The target is a DUF4160 domain-containing protein from the Bacteroidota/Chlorobiota group.

Target sequence: MPTILLILGWRLFFYANEGNEPIHIHARKAEMECKYWLDTDTFDVKEAFTSNMNQQSKKEIKKIIYEHFDYIVSEWSKFFKK

Starting minibinder: MNVRDMNAEQITSFGASLLVADDPSETYLRTAAAVARRIARTASPATASFLRRFGPHLERKLREVRRRRMQ

The predicted pose of the binder on its target:
């Protein structure tokens, strides 16, 4: 599981076996877990799932994903050789 | 800080805050999109490429907000 970013206690990463899924990012901070889809056509960030998260923590991780959108897309392509 | 004076990193962070907000200011969305467009004209190739897509996304959000308020 390559770590893509470490920011504000969040660890953003990919699972190696998910390369056939649409582009997304997993994140963890303490007991919080989530997965978000990155829509490269619309530049949007959509929830796949969240666990042990409230609205503030959801906003926090979505903001981080928006701020690093192109980097995450680039790392996805590099990791899955696309 | 005045939105119009923000640099690329500041406008990206501010714009991201607007995108995740429940009811963001229309004025801030419009201004942030304009600033992103302005910076993109003289930024590095990578930063310009990002901001050329980030700005329109802020404008799309603005249109969504206006549409909801008109209903």
């Amino acid at each position: 599981m390559p770590t893509i970013l470490l920011i504000l206690g969040w660890r953003l990463f990919f699972y190696a076996n998910e390369g056939n899924e649409p582009i997304h990012i997993h994140a963890r901070k303490a007991e919080m877990e989530c997965k978000y889809w990155l829509d490269t056509d619309t530049f949007d960030v959509k929830e796949a799932f969240t666990s042990n998260m409230n609205q503030q923590s959801k906003k926090e991780i979505k903001k981080i994903i928006y701020e690093h959108f192109d980097y995450i897309v680039s790392e996805w392509s590099k990791f899955f050789k696309k | 800080m005045n939105v119009r004076d923000m640099n690329a990193e500041q406008i990206t962070s501010f714009g991201a805050s607007l995108l995740v907000a429940d009811d963001p200011s229309e004025t801030y969305l419009r201004t942030a999109a304009a600033v992103a467009r302005r910076i993109a004209r003289t930024a590095s190739p990578a930063t310009a490429s990002f901001l050329r897509r980030f700005g329109p996304h802020l404008e799309r959000k603005l249109r969504e907000v206006r549409r909801r308020r008109m209903q």

All structures and effects described here are computed predictions, and none has been measured in the lab.

## Step 1: Position 16

Changing the binder's alanine 16 to tyrosine is predicted to diminish binding sharply. In the starting design, Ala16 on helix 1 rests against the target's Lys63, whereas the variant cannot be placed on the target with confidence. A large ring probably has no room where a methyl group fits. The starting design remains the baseline.

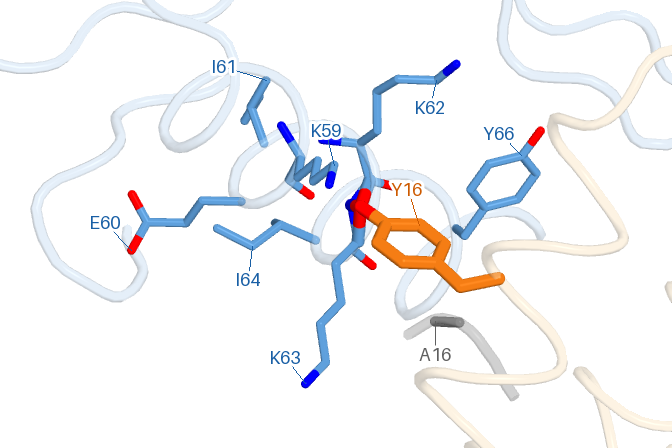
Alanine 16 to tyrosine, with the old side chain in gray, the new one in orange, and target residues including Lys62, Lys63 and Tyr66 in blue. The close-ups each come from a single predicted structure, whose polar contacts are dashed; the text counts only contacts that most of the models share.

## Step 2: Position 28

With tyrosine 28 to aspartate, on binder helix 2, predicted affinity is higher. Neither side chain makes a lasting contact with the target, so the contacts do not explain the gain. Asp28 joins the baseline.

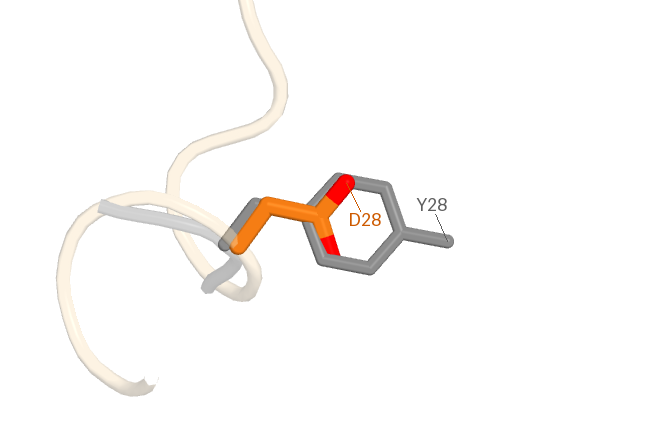
Tyrosine 28 to aspartate, with no target residue near enough to draw.

## Step 3: Positions 50 and 54

Phenylalanine 50 to tryptophan and phenylalanine 54 to isoleucine, both on binder helix 3, are together predicted to be very harmful. Both positions touch the target's Phe43 before and after. Trp50, however, gives up the target's Asp70 and lies against Tyr66, Glu67 and Phe69. Reaching more of the surface need not mean fitting it better, though either edit could be responsible. Neither is kept.

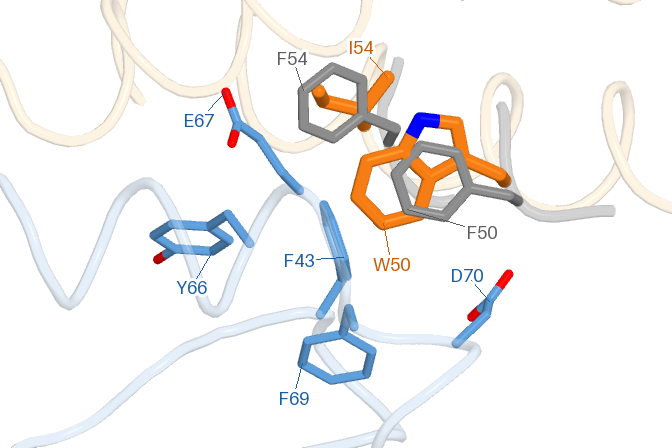
Phenylalanine 50 to tryptophan and phenylalanine 54 to isoleucine, beside target Phe43, Tyr66, Glu67, Phe69 and Asp70.

## Step 4: Position 16

Alanine 16 to lysine makes predicted affinity much lower. Alanine's contact with target Lys63 gives way to a complex with no reliable arrangement. Repulsion between the lysines may contribute, but uncharged tyrosine has the same effect, so size is the likelier common cause. The baseline keeps Ala16.

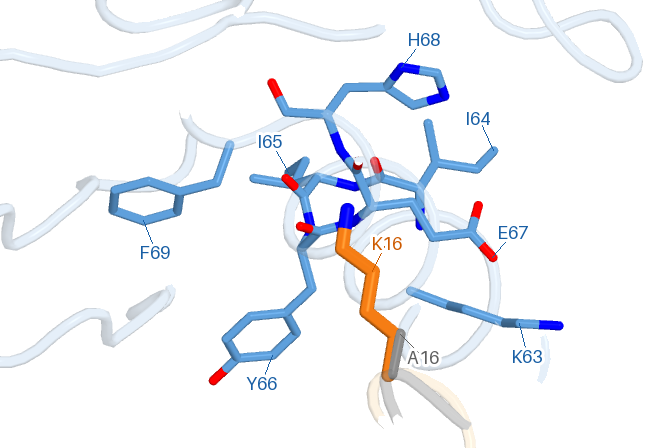
Alanine 16 to lysine, overlaid on the earlier design's pose near target Lys63, Tyr66 and Glu67.

## Step 5: Positions 20 and 57

Pairing valine 20 to tyrosine with histidine 57 to methionine is predicted to diminish binding greatly. In the baseline, Val20 on helix 1 nestles among target Lys59, Lys62, Lys63 and Tyr66. His57 on helix 3 touches target Phe43, Asp44 and Tyr66, with hydrogen bonds to the Phe43 backbone and to Tyr66.

The variant has no dependable binding mode. Crowding at position 20 and lost hydrogen bonding at position 57 are both plausible causes, and both edits are dropped.

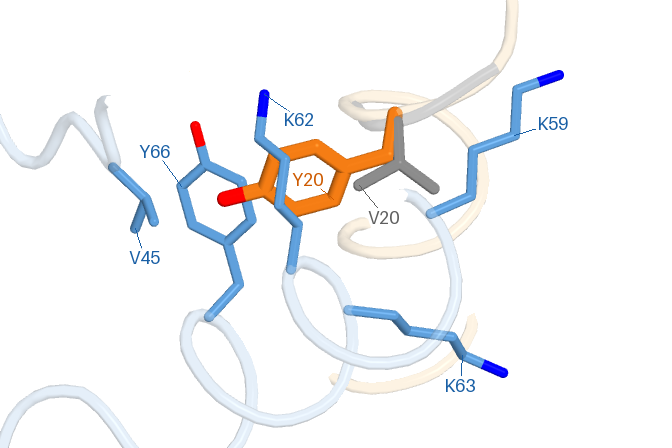
Valine 20 to tyrosine, overlaid on the earlier design's pose among target Val45, Lys59, Lys62, Lys63 and Tyr66.

## Step 6: Position 12

Threonine 12 to asparagine, on binder helix 1, is predicted to be very harmful. Thr12 leans on target Glu67, while Asn12 hydrogen bonds to that residue's backbone instead. On helix 3, binder Phe50 also loses touch with target Asp70, and binder Arg53 with target Phe43. This suggests a shift in how the binder sits that the new bond cannot repay. Thr12 stays.

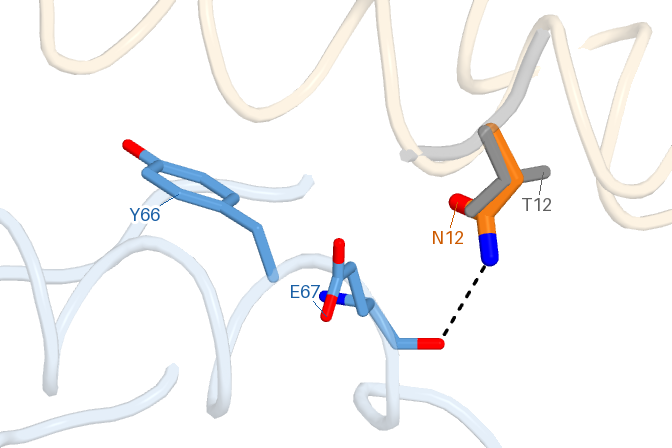
Threonine 12 to asparagine, next to target Tyr66 and Glu67.

## Step 7: Positions 19 and 53

After leucine 19 to phenylalanine and arginine 53 to tryptophan, predicted affinity is far lower. On binder helix 1, Phe19 keeps leucine's contact with target Tyr66 and adds Phe43. On helix 3, Trp53 still touches target Phe43 but trades arginine's salt bridge to Asp70 for contact with Phe69.

Binder His57 also loses its hold on the target's Phe43 backbone and Asp44, although it and Ala16 gain other contacts. The added packing may not make up for the lost polar interactions, but the edits cannot be judged separately. The baseline is unchanged.

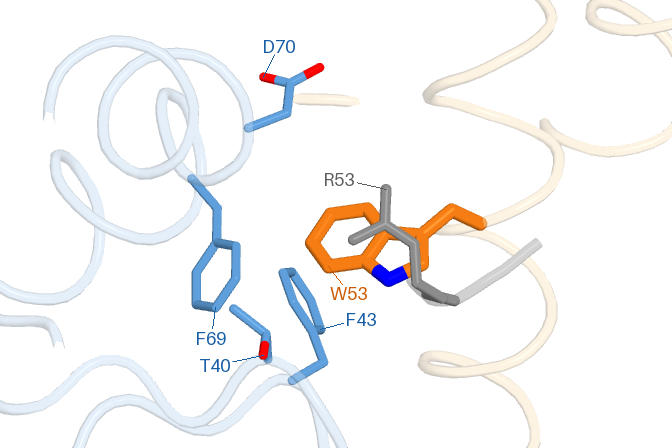
Arginine 53 to tryptophan, with target Thr40, Phe43, Phe69 and Asp70.

## Step 8: Positions 37 and 54

Arginine 37 to tyrosine together with phenylalanine 54 to methionine is predicted to boost binding. Position 37, on binder helix 2, has no persistent target contact with either residue, and Met54 lies against target Phe43 as Phe54 does. Flexible methionine may settle more comfortably on that ring, but the contacts show no clear reason for the gain, and neither edit is tested alone. Both enter the baseline.

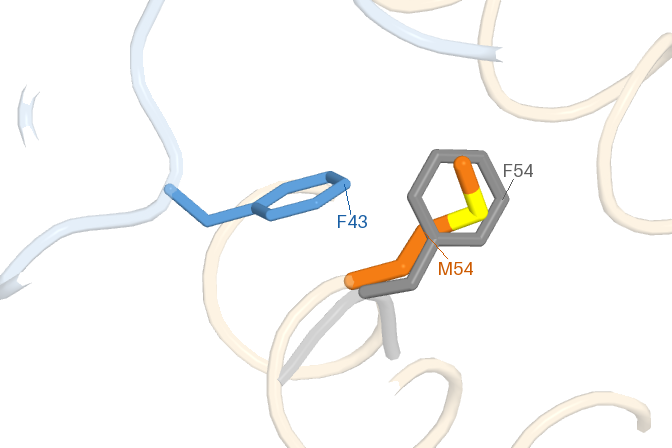
Phenylalanine 54 to methionine, beside target Phe43.

## Step 9: Position 13

Changing serine 13 to histidine, on binder helix 1, is predicted to diminish binding. Ser13 hydrogen bonds to target Lys63 and Glu67, a job that suits a small hydroxyl able to both accept and donate. His13 bonds to Glu67 and rests against it, but loses Lys63. That missing link is a likely cost, and Ser13 is retained.

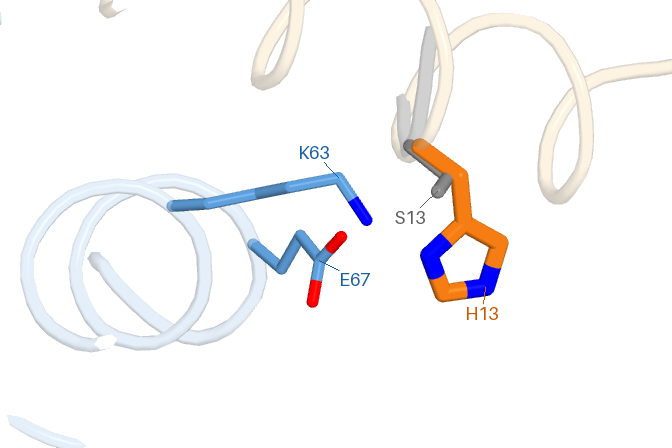
Serine 13 to histidine, with target Lys63 and Glu67.

## Step 10: Positions 16 and 50

The combination of alanine 16 to glycine and phenylalanine 50 to glutamine is predicted to be strongly harmful. Where alanine sits firmly on target Lys63, Gly16 only grazes it and Tyr66, and binder Ser17 loses Lys63 too. Gln50 stays against target Phe43 and Asp70 and adds hydrogen bonds involving Glu67 and Asp70.

Those bonds do not rescue the pair. Glycine may loosen helix 1, and glutamine offers less nonpolar surface than phenylalanine, so either could be at fault. Neither is carried forward.

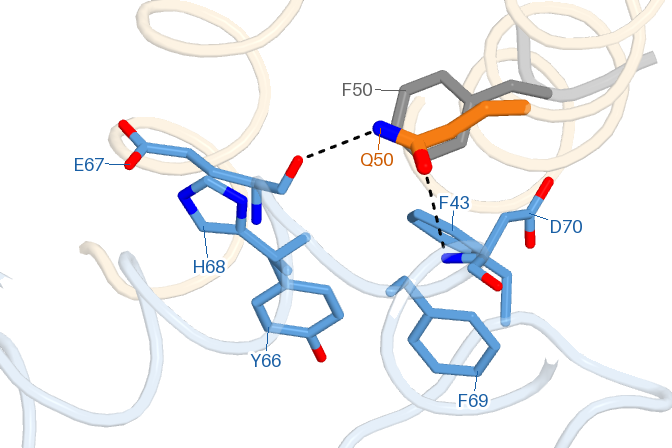
Phenylalanine 50 to glutamine, near target residues including Phe43, Glu67 and Asp70.

## Step 11: Position 50

Phenylalanine 50 to valine gives lower predicted affinity. Val50 touches the same target residues, Phe43 and Asp70, while binder Leu19 gains target Phe43 and binder Val20 loses target Lys63. Valine probably fills the space less well, letting the binder shift. A preference for phenylalanine's size and shape would also fit the paired tryptophan and glutamine results. Phe50 remains in the baseline.

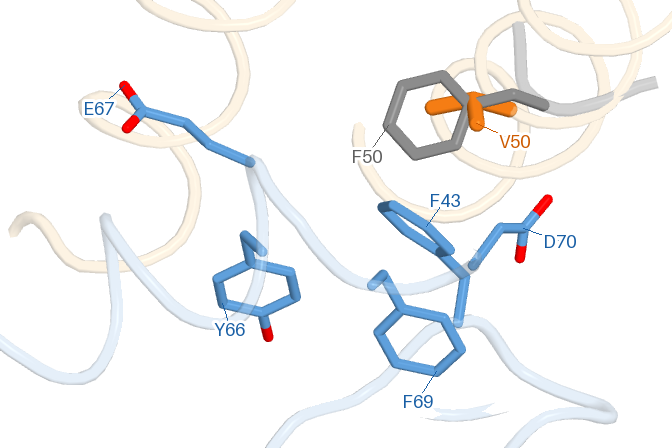
Phenylalanine 50 to valine, with target Phe43, Tyr66, Glu67, Phe69 and Asp70.

## Step 12: Positions 13 and 19

Serine 13 to aspartate plus leucine 19 to glutamate is predicted to diminish binding severely. In place of serine's hydrogen bonds, Asp13 forms a salt bridge with target Lys63, but it also brings a negative charge close to target Glu67. Glu19 still touches target Tyr66, now with a charged side chain instead of a nonpolar one. Repulsion and the cost of burying charge could both outweigh the bridge. The pair is discarded.

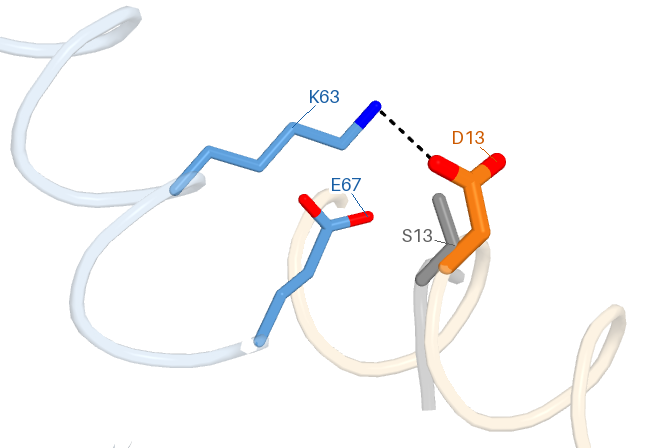
Serine 13 to aspartate, beside target Lys63 and Glu67.

## Step 13: Positions 13 and 60

With serine 13 to histidine and arginine 60 to threonine, predicted affinity is lower. His13 again holds target Glu67 but not Lys63. On binder helix 3, Arg60 hydrogen bonds to the backbone of target Thr42, while the shorter Thr60 makes no stable contact. Since His13 alone is already predicted to be harmful, the part played by Thr60 is unclear. Neither edit is kept.

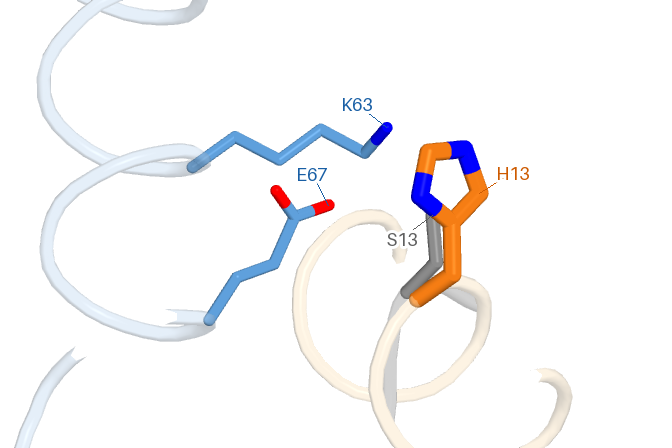
Serine 13 to histidine, shown near target Lys63 and Glu67.

## Step 14: Position 20

Valine 20 to leucine is predicted to be very harmful. Leu20 keeps target Lys62, Lys63 and Tyr66 but loses Lys59, and binder Ser17 switches from packing against Lys63 to hydrogen bonding with it. The nonpolar stems of the target's lysines and its tyrosine ring seem to form a shallow cup sized for valine. The baseline keeps Val20.

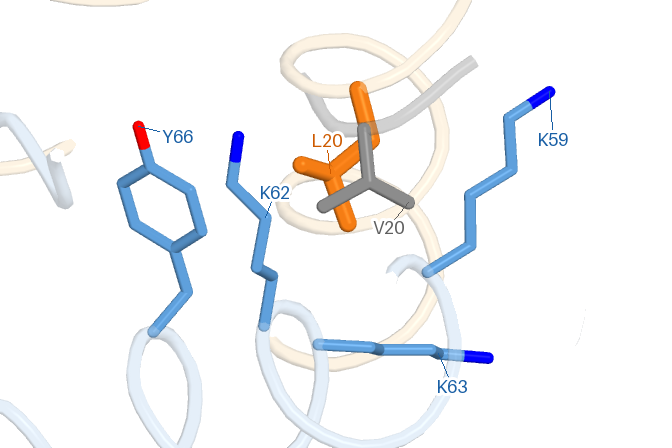
Valine 20 to leucine, among target Lys59, Lys62, Lys63 and Tyr66.

## Step 15: Positions 13 and 22

Serine 13 to tyrosine, combined with aspartate 22 to glutamine, leaves predicted affinity far lower. Tyr13 lies against target Glu67 without serine's hydrogen bonds, and binder Ala16 loses target Lys63. In the binder loop after helix 1, Asp22 forms a salt bridge with target Lys59, which neutral Gln22 hardly reaches. Each edit removes polar interactions, so both may contribute, and both are dropped.

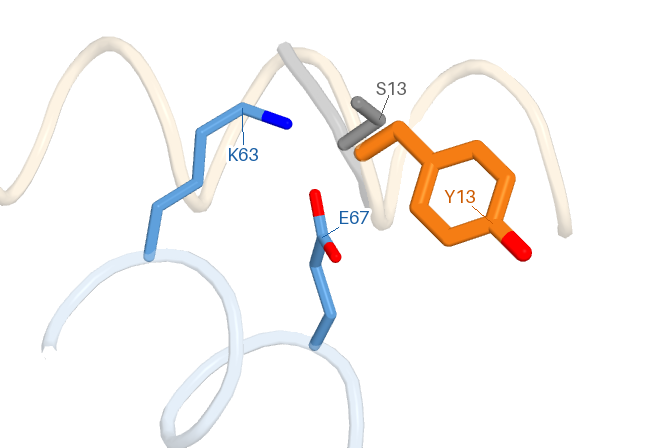
Serine 13 to tyrosine, with target Lys63 and Glu67.

## Step 16: Position 57

Changing histidine 57 to arginine is predicted to boost binding. Arg57 preserves the contact with target Phe43 and the hydrogen bond to its backbone. Where histidine in the current baseline simply touches target Asp44 and Tyr66, arginine forms a salt bridge with the former and a hydrogen bond with the latter.

Binder Arg60 also gains a salt bridge to target Asp44, and binder Arg53 a hydrogen bond to the backbone of target Thr40. A long, positive hydrogen bond donor appears well suited to this acidic patch. Arg57 joins the baseline.

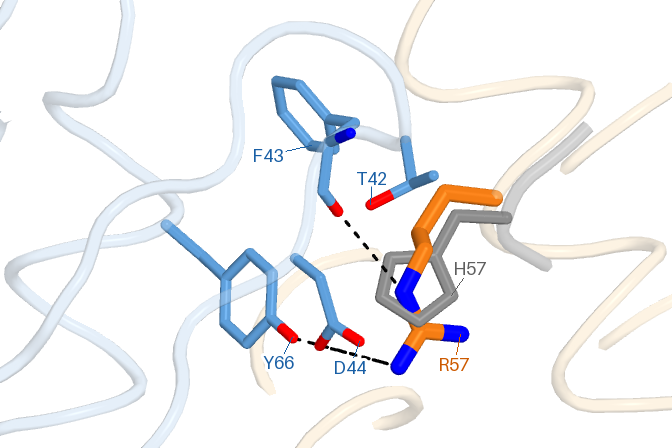
Histidine 57 to arginine, with target Thr42, Phe43, Asp44 and Tyr66.

## Step 17: Positions 17 and 53

Serine 17 to tyrosine with arginine 53 to methionine is predicted to be harmful. On binder helix 1, Tyr17 touches target Lys63 just as serine does. Met53 keeps target Phe43 but loses the Asp70 salt bridge and the bond to the Thr40 backbone. Those losses are a plausible cause, though tyrosine's bulk cannot be excluded. The baseline stands.

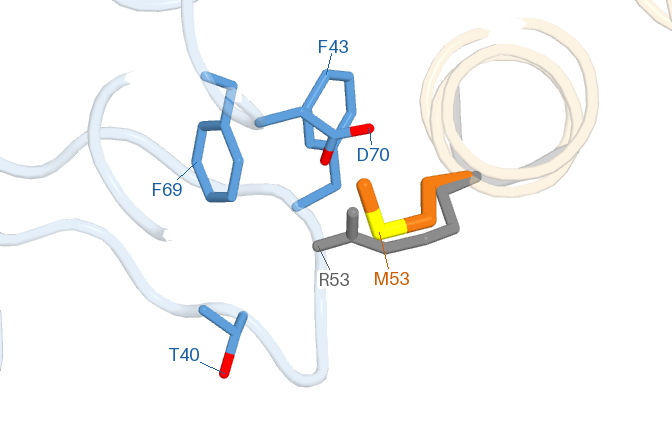
Arginine 53 to methionine, beside target Thr40, Phe43, Phe69 and Asp70.

## The resulting design

The best design carries tyrosine 28 to aspartate, arginine 37 to tyrosine, phenylalanine 54 to methionine and histidine 57 to arginine. Its predicted affinity is much higher than the starting design's, and its interface is modelled with confidence.

Final sequence: MNVRDMNAEQITSFGASLLVADDPSETDLRTAAAVAYRIARTASPATASFLRRMGPRLERKLREVRRRRMQ

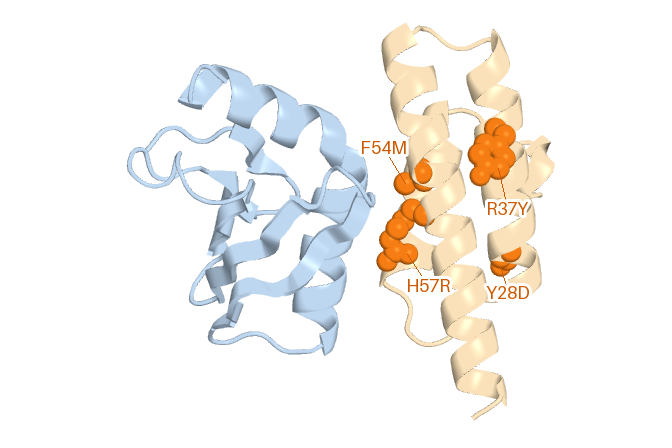
The whole final complex, with the target in pale blue, the binder in pale orange and the side chains that differ from the start as orange spheres.

## What this target wants

On binder helix 1, the predictions favor compact side chains against the target helix from Lys59 to Glu67. Threonine at 12, serine at 13, alanine at 16 and valine at 20 each beat every single replacement tried. Binder Leu19 on target Tyr66 and binder Asp22 opposite target Lys59 also look worth keeping, though that evidence comes from paired edits.

On binder helix 3, they favor nonpolar side chains around target Phe43, with phenylalanine at 50 and methionine acceptable at 54. Around these, arginines at 53, 57 and 60 reach target Asp70, Asp44 and nearby backbone, with the clearest evidence at 57.

The predictions argue against added bulk at binder positions 16 and 20 and, less directly, against a negative charge beside target Glu67 or giving up salt bridges. They also give little reason to chase a new hydrogen bond or a larger ring at the expense of an existing close fit.